Interface edits in a minibinder against a DUF6879 protein

The target is the DUF6879 domain-containing protein from Herbihabitans rhizosphaerae.

Target sequence: MRMTLAEFGAMSLAFKKSAFRFETLPHYAGESERAGLALFLSGAEKPADHNERTHETMRRLAAEGKKVQKVKVVSRPYTDYTRYALEWSIPGSVAAGWEHRILDVTDRNVDLPTFDYWLYDDSKVVVVNYDDDGVPVDAELIEGDDVERYRRWRDLALEESVPFSVFRA

Starting binder sequence: SRAERLMERFRELKEEVAESDDAEVVLALAEVAEELIEEAKDNPELLEAFEKKVDELGKMPWPFGVMDYVVAAIRRELKKIEE

All structures here are modeled, and every effect on binding is a prediction drawn from them, not a measurement.

The first mutant combines D21E and P61D, and the prediction is a probable gain in affinity over the starting design. Both edits lie in binder loops. Glu21 keeps the hydrogen bond to target Thr57 and the salt bridge to Arg60, but gives up the bridge to Arg53. Where Pro61 only grazes the target, Asp61 rests against its Asn51 and Arg53 and hydrogen-bonds to Thr54 and the Arg53 backbone. These polar contacts may explain the gain, although the edits are not tested separately. This mutant becomes the parent, the design on which further edits are made.

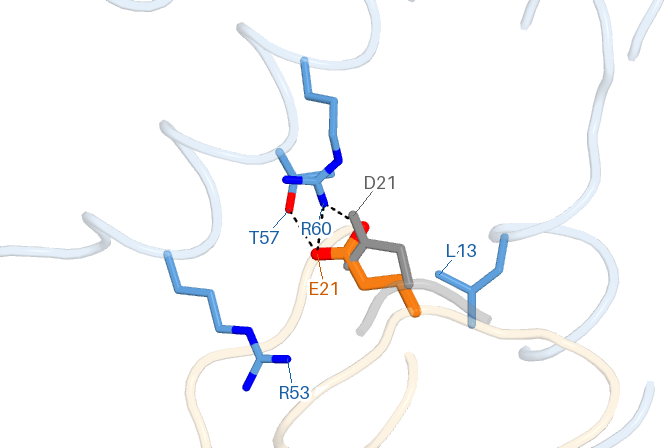
D21E is shown with target Leu13, Arg53, Thr57 and Arg60, with the old side chain gray, the new one orange and target residues blue. The close-ups each come from a single predicted structure, whose polar contacts are dashed; some don't hold up in repeat predictions, and the text doesn't count them.

For the A23P mutant, we would expect binding on par with the parent's. In the binder's second helix, Ala23 touches target Ala10, and proline also reaches Leu13 and Ala14. The wider nonpolar contact brings no evident benefit, and the parent stays.

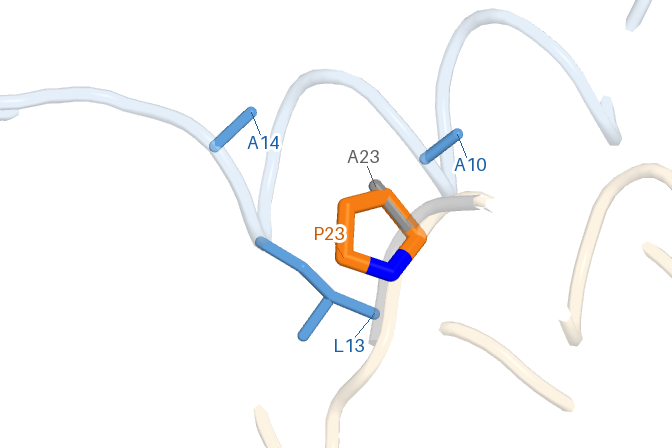
A23P is shown with target Ala10, Leu13 and Ala14.

Together, L27W and D61Y are predicted to weaken binding greatly. In the second helix, Trp27 adds target Ala6 to leucine's contacts with Glu7 and Ala10. Tyr61, however, loses aspartate's hydrogen bonds and only leans on target Arg53, while binder Gly58 and Trp62 lose backbone hydrogen bonds to target Ser32 and Thr54. The bulky tyrosine may displace the loop, though tryptophan could share the blame. Neither edit is kept.

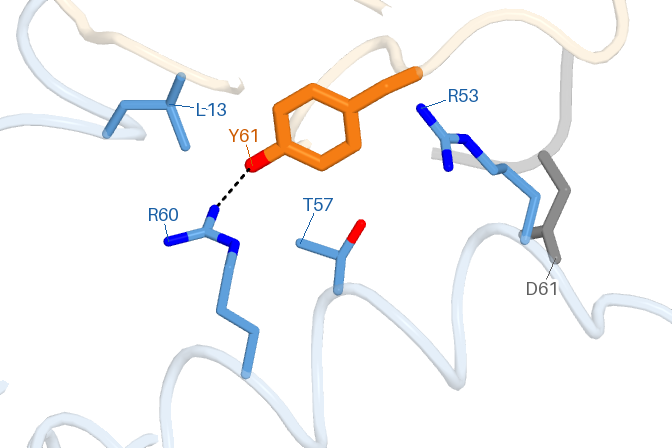
D61Y is shown near target Arg53 and Thr57, with the old binder laid onto the new pose.

The modeled reading of E21H with D61N is a probable loss in affinity. His21 keeps the hydrogen bond to target Thr57 but loses the salt bridge to Arg60. Asn61 hydrogen-bonds to target Asn51 and Thr54 but lets go of Arg53. Both edits remove negative charge near target arginines, a plausible cost, and both are dropped.

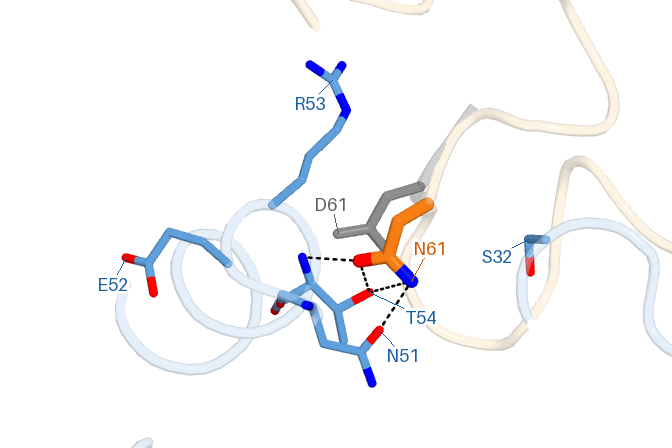
D61N is shown with target Asn51, Arg53 and Thr54.

With R76I, binding is expected to match the parent's. Arginine and isoleucine both lie against target Val137 from the binder's fourth helix, suggesting that this contact needs no charge. The parent is retained.

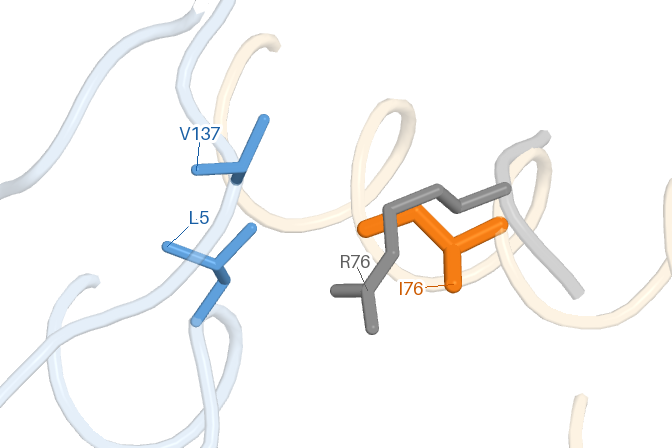
R76I is shown with target Leu5 and Val137.

R76K leaves predicted binding as it is. Lysine keeps the charge but only brushes target Val137, so close packing there appears dispensable. Binder Arg76 remains.

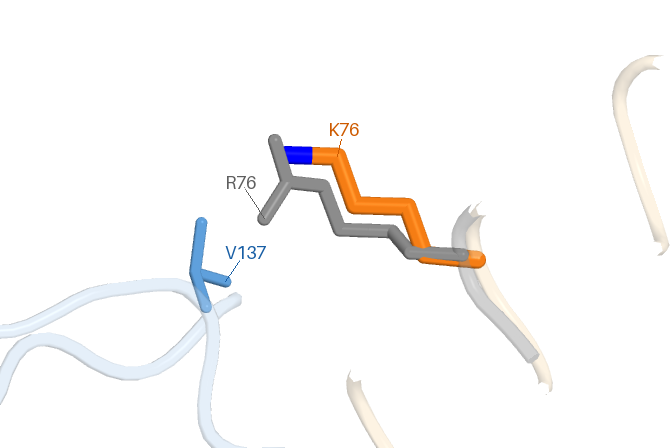
R76K is shown with target Val137.

For E15D with K59R, the prediction is probably no real difference. Neither acid at position 15, in the first helix, holds a contact with the target, and either base at 59, in the third, scarcely reaches target Glu31. These conservative, peripheral edits are not carried forward.

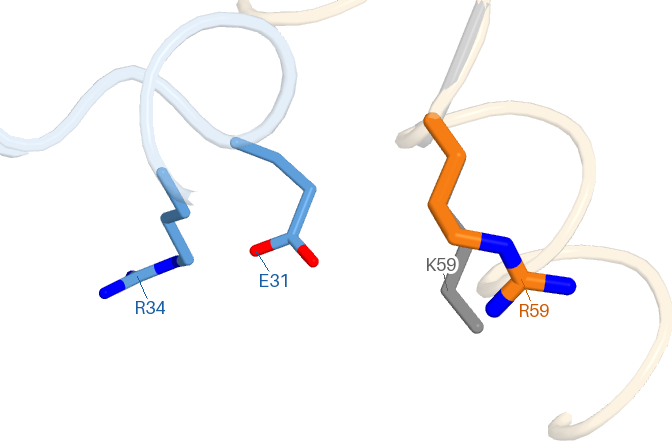
K59R is shown with target Glu31 and Arg34.

For the mutant pairing A23P with W62H, we would expect stronger binding than the parent's. Pro23 adds target Leu13 to the Ala10 contact. In the loop, His62 keeps tryptophan's contact with target Leu13 but loses those with Arg53 and Thr54, while binder Pro63 settles against target Arg53. Since A23P alone is neutral, the gain seems to require W62H, by itself or together with the proline. Perhaps the smaller ring lets the loop seat better. This mutant becomes the parent.

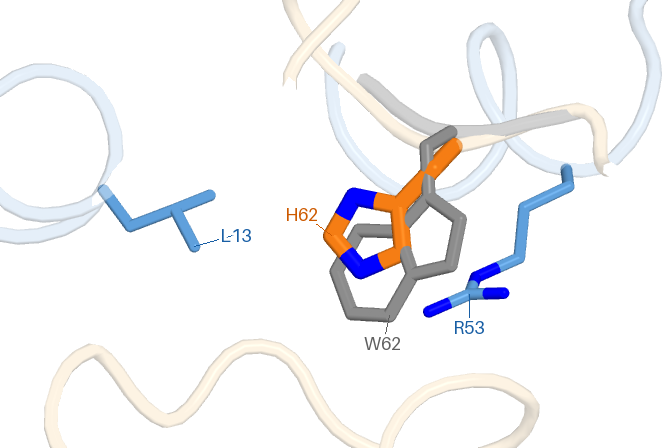
W62H is shown with target Leu13 and Arg53.

F64N weakens computed binding. From the binder loop, Phe64 fills a largely hydrophobic pocket formed by target Ser12, Phe15, Leu61, Trp98 and Trp118. Asparagine reaches only Trp98 of these, and a small polar amide probably replaces the buried ring poorly. Phenylalanine stays.

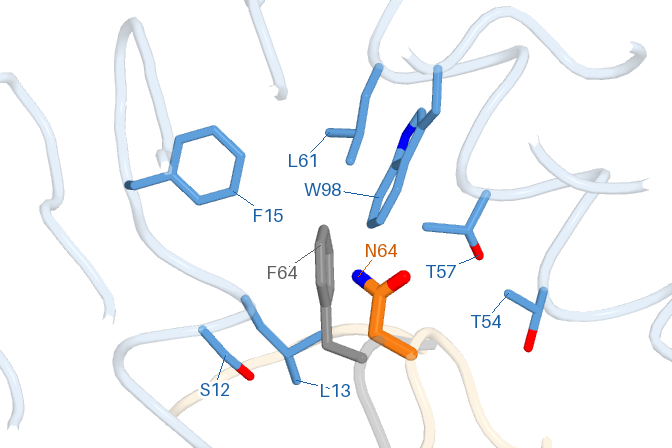
F64N is shown with target Ser12, Phe15, Leu61 and Trp98.

The forecast for E21N with Y69W is a probable loss in affinity. Asn21 gives up glutamate's hydrogen bond to target Thr57 and salt bridge to Arg60. In the fourth helix, Trp69 covers target Leu5, Phe8 and Pro136, as tyrosine does. The contacts point to the shorter, neutral residue at 21, but a cost from the larger ring cannot be excluded. Both edits are discarded.

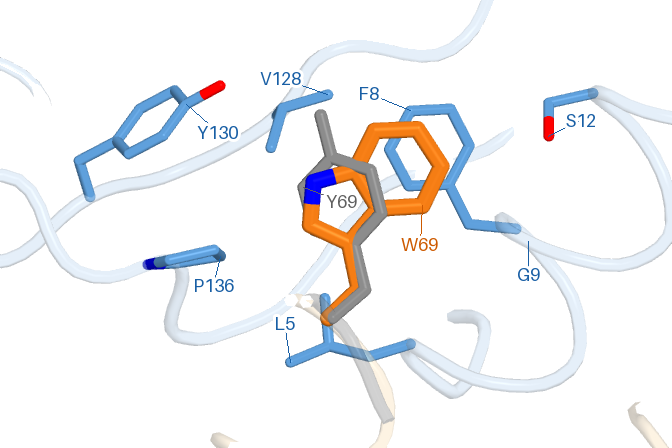
Y69W is shown with target Leu5, Phe8 and Pro136.

The A72S mutant is expected to bind about as well as the parent. Either residue at this fourth-helix position only skims target Leu5, Val135 and Pro136, and the added hydroxyl finds no target partner. Alanine is kept.

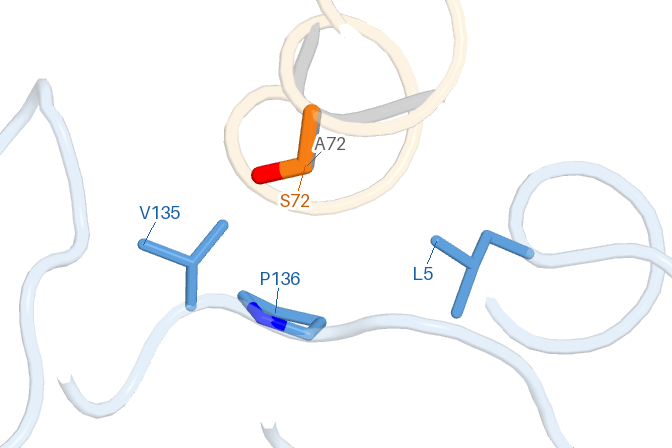
A72S is shown with target Leu5, Val135 and Pro136.

F64G with D68E sharply weakens predicted binding. Glycine vacates the hydrophobic pocket altogether. In the fourth helix, Glu68 keeps a hydrogen bond to target Ser32 but loses those that aspartate makes to the backbone of Glu31 and Ser32. Given F64N, the empty pocket probably matters, and the longer acid may add to the loss. The parent stands.

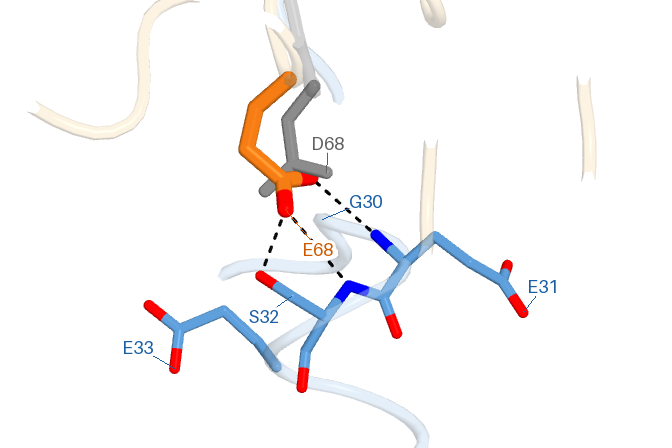
D68E is shown with target Gly30, Glu31, Ser32 and Glu33.

A18I, in the first helix, probably makes no real difference to modeled affinity. The backbone hydrogen bonds from binder positions 17, 18 and 20 to target Arg53 disappear, while binder Glu21 gains a salt bridge to that arginine. The exchange may simply balance, and the edit is not adopted.

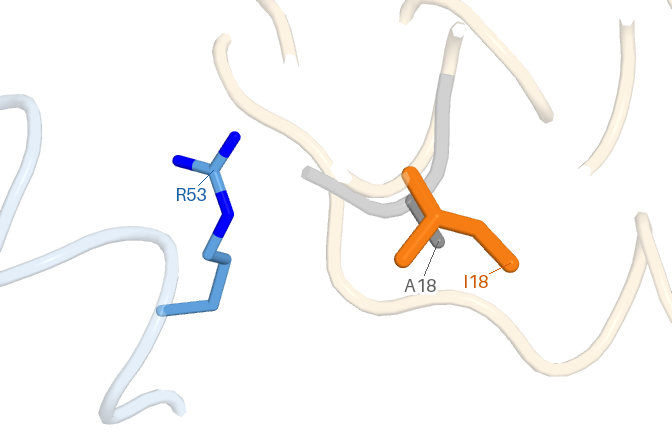
A18I is shown with target Arg53.

For P63D, we would expect binding far weaker than the parent's. The loop proline rests on target Arg53 and Thr57, whereas aspartate forms salt bridges to Arg53 and Arg60 and a hydrogen bond to Thr57. Binder Val17 and Ser20 lose their bonds to target Arg53, but A18I tolerates that, so the contacts do not readily explain the result. Proline's rigidity may hold neighboring Phe64 in its pocket, and proline is retained.

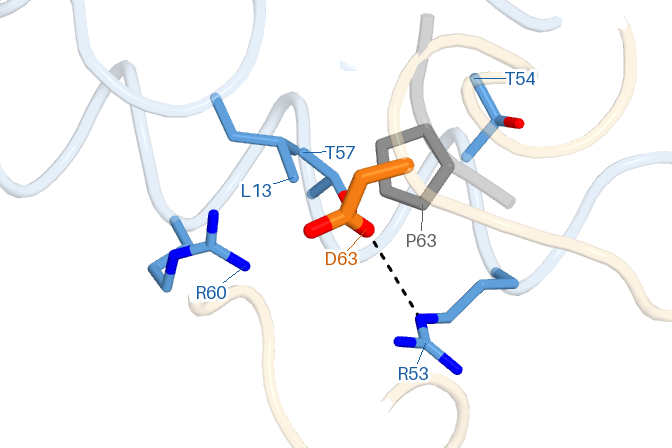
P63D is shown with target Arg53, Thr57 and Arg60.

E21Q with D68K is computed to weaken binding. Gln21 still hydrogen-bonds to target Thr57, but the salt bridge to Arg60 becomes a hydrogen bond. Lys68 abandons aspartate's network at target Gly30, Glu31 and Ser32 and lies against Pro136. Either loss could be responsible, and neither edit is kept.

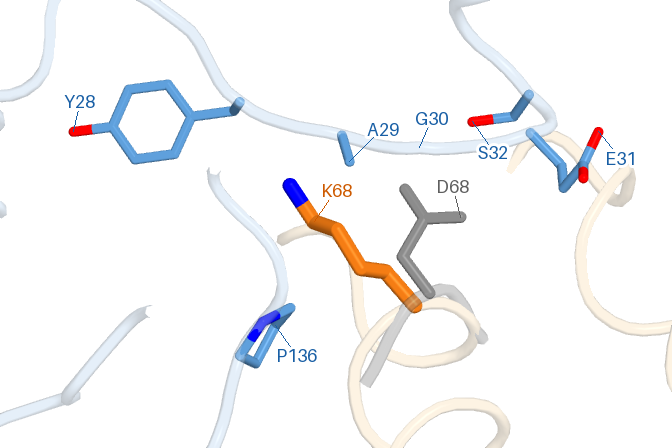
D68K is shown with target Gly30, Glu31, Ser32 and Pro136.

The prediction for G65H is a probable gain in affinity. The loop glycine makes no lasting target contact, whereas histidine lies against target Glu33. A polar ring plausibly suits this acidic edge, and replacing glycine may also steady the loop. The edit is kept.

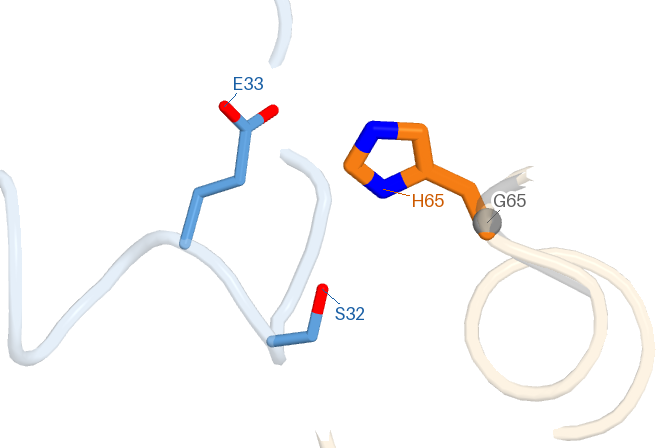
G65H is shown with target Ser32 and Glu33.

This last mutant is the best design overall, carrying D21E, A23P, P61D, W62H and G65H. It is predicted to bind far better than the starting design, and its interface is modeled with confidence.

Final binder sequence: SRAERLMERFRELKEEVAESEDPEVVLALAEVAEELIEEAKDNPELLEAFEKKVDELGKMDHPFHVMDYVVAAIRRELKKIEE

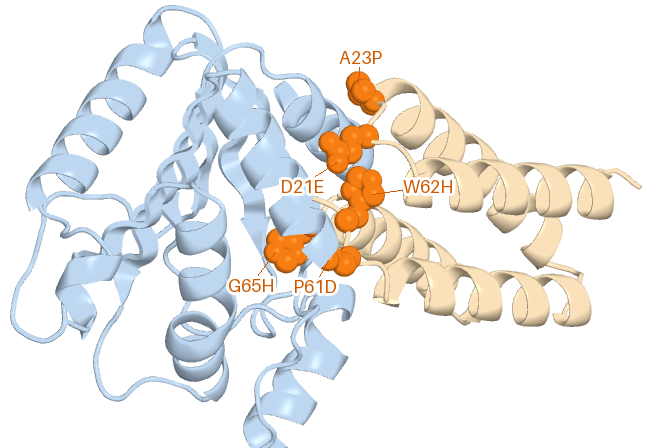
The final complex is shown with the target pale blue, the binder pale orange and side chains that differ from the start as orange spheres.

Against this target, the predictions favor a binder loop that places a large hydrophobic residue, here Phe64, in the pocket around target Trp98, with proline before it at 63. In the same loop they favor histidine at 65, facing target Glu33, and histidine over tryptophan at 62, at least alongside Pro23. They also favor binder acids with specific partners: Glu21 at target Thr57 and Arg60, Asp61 at target Arg53 and Thr54, and Asp68 at target Glu31 and Ser32, although these preferences rest on paired edits.

The edits tried at binder positions 15, 18, 59, 72 and 76 make little predicted difference. The predictions argue against small or polar residues at 64, against aspartate at 63 despite its salt bridges and, less directly, against removing those acids, lengthening the one at 68 or adding bulky rings at 27 and 61 together.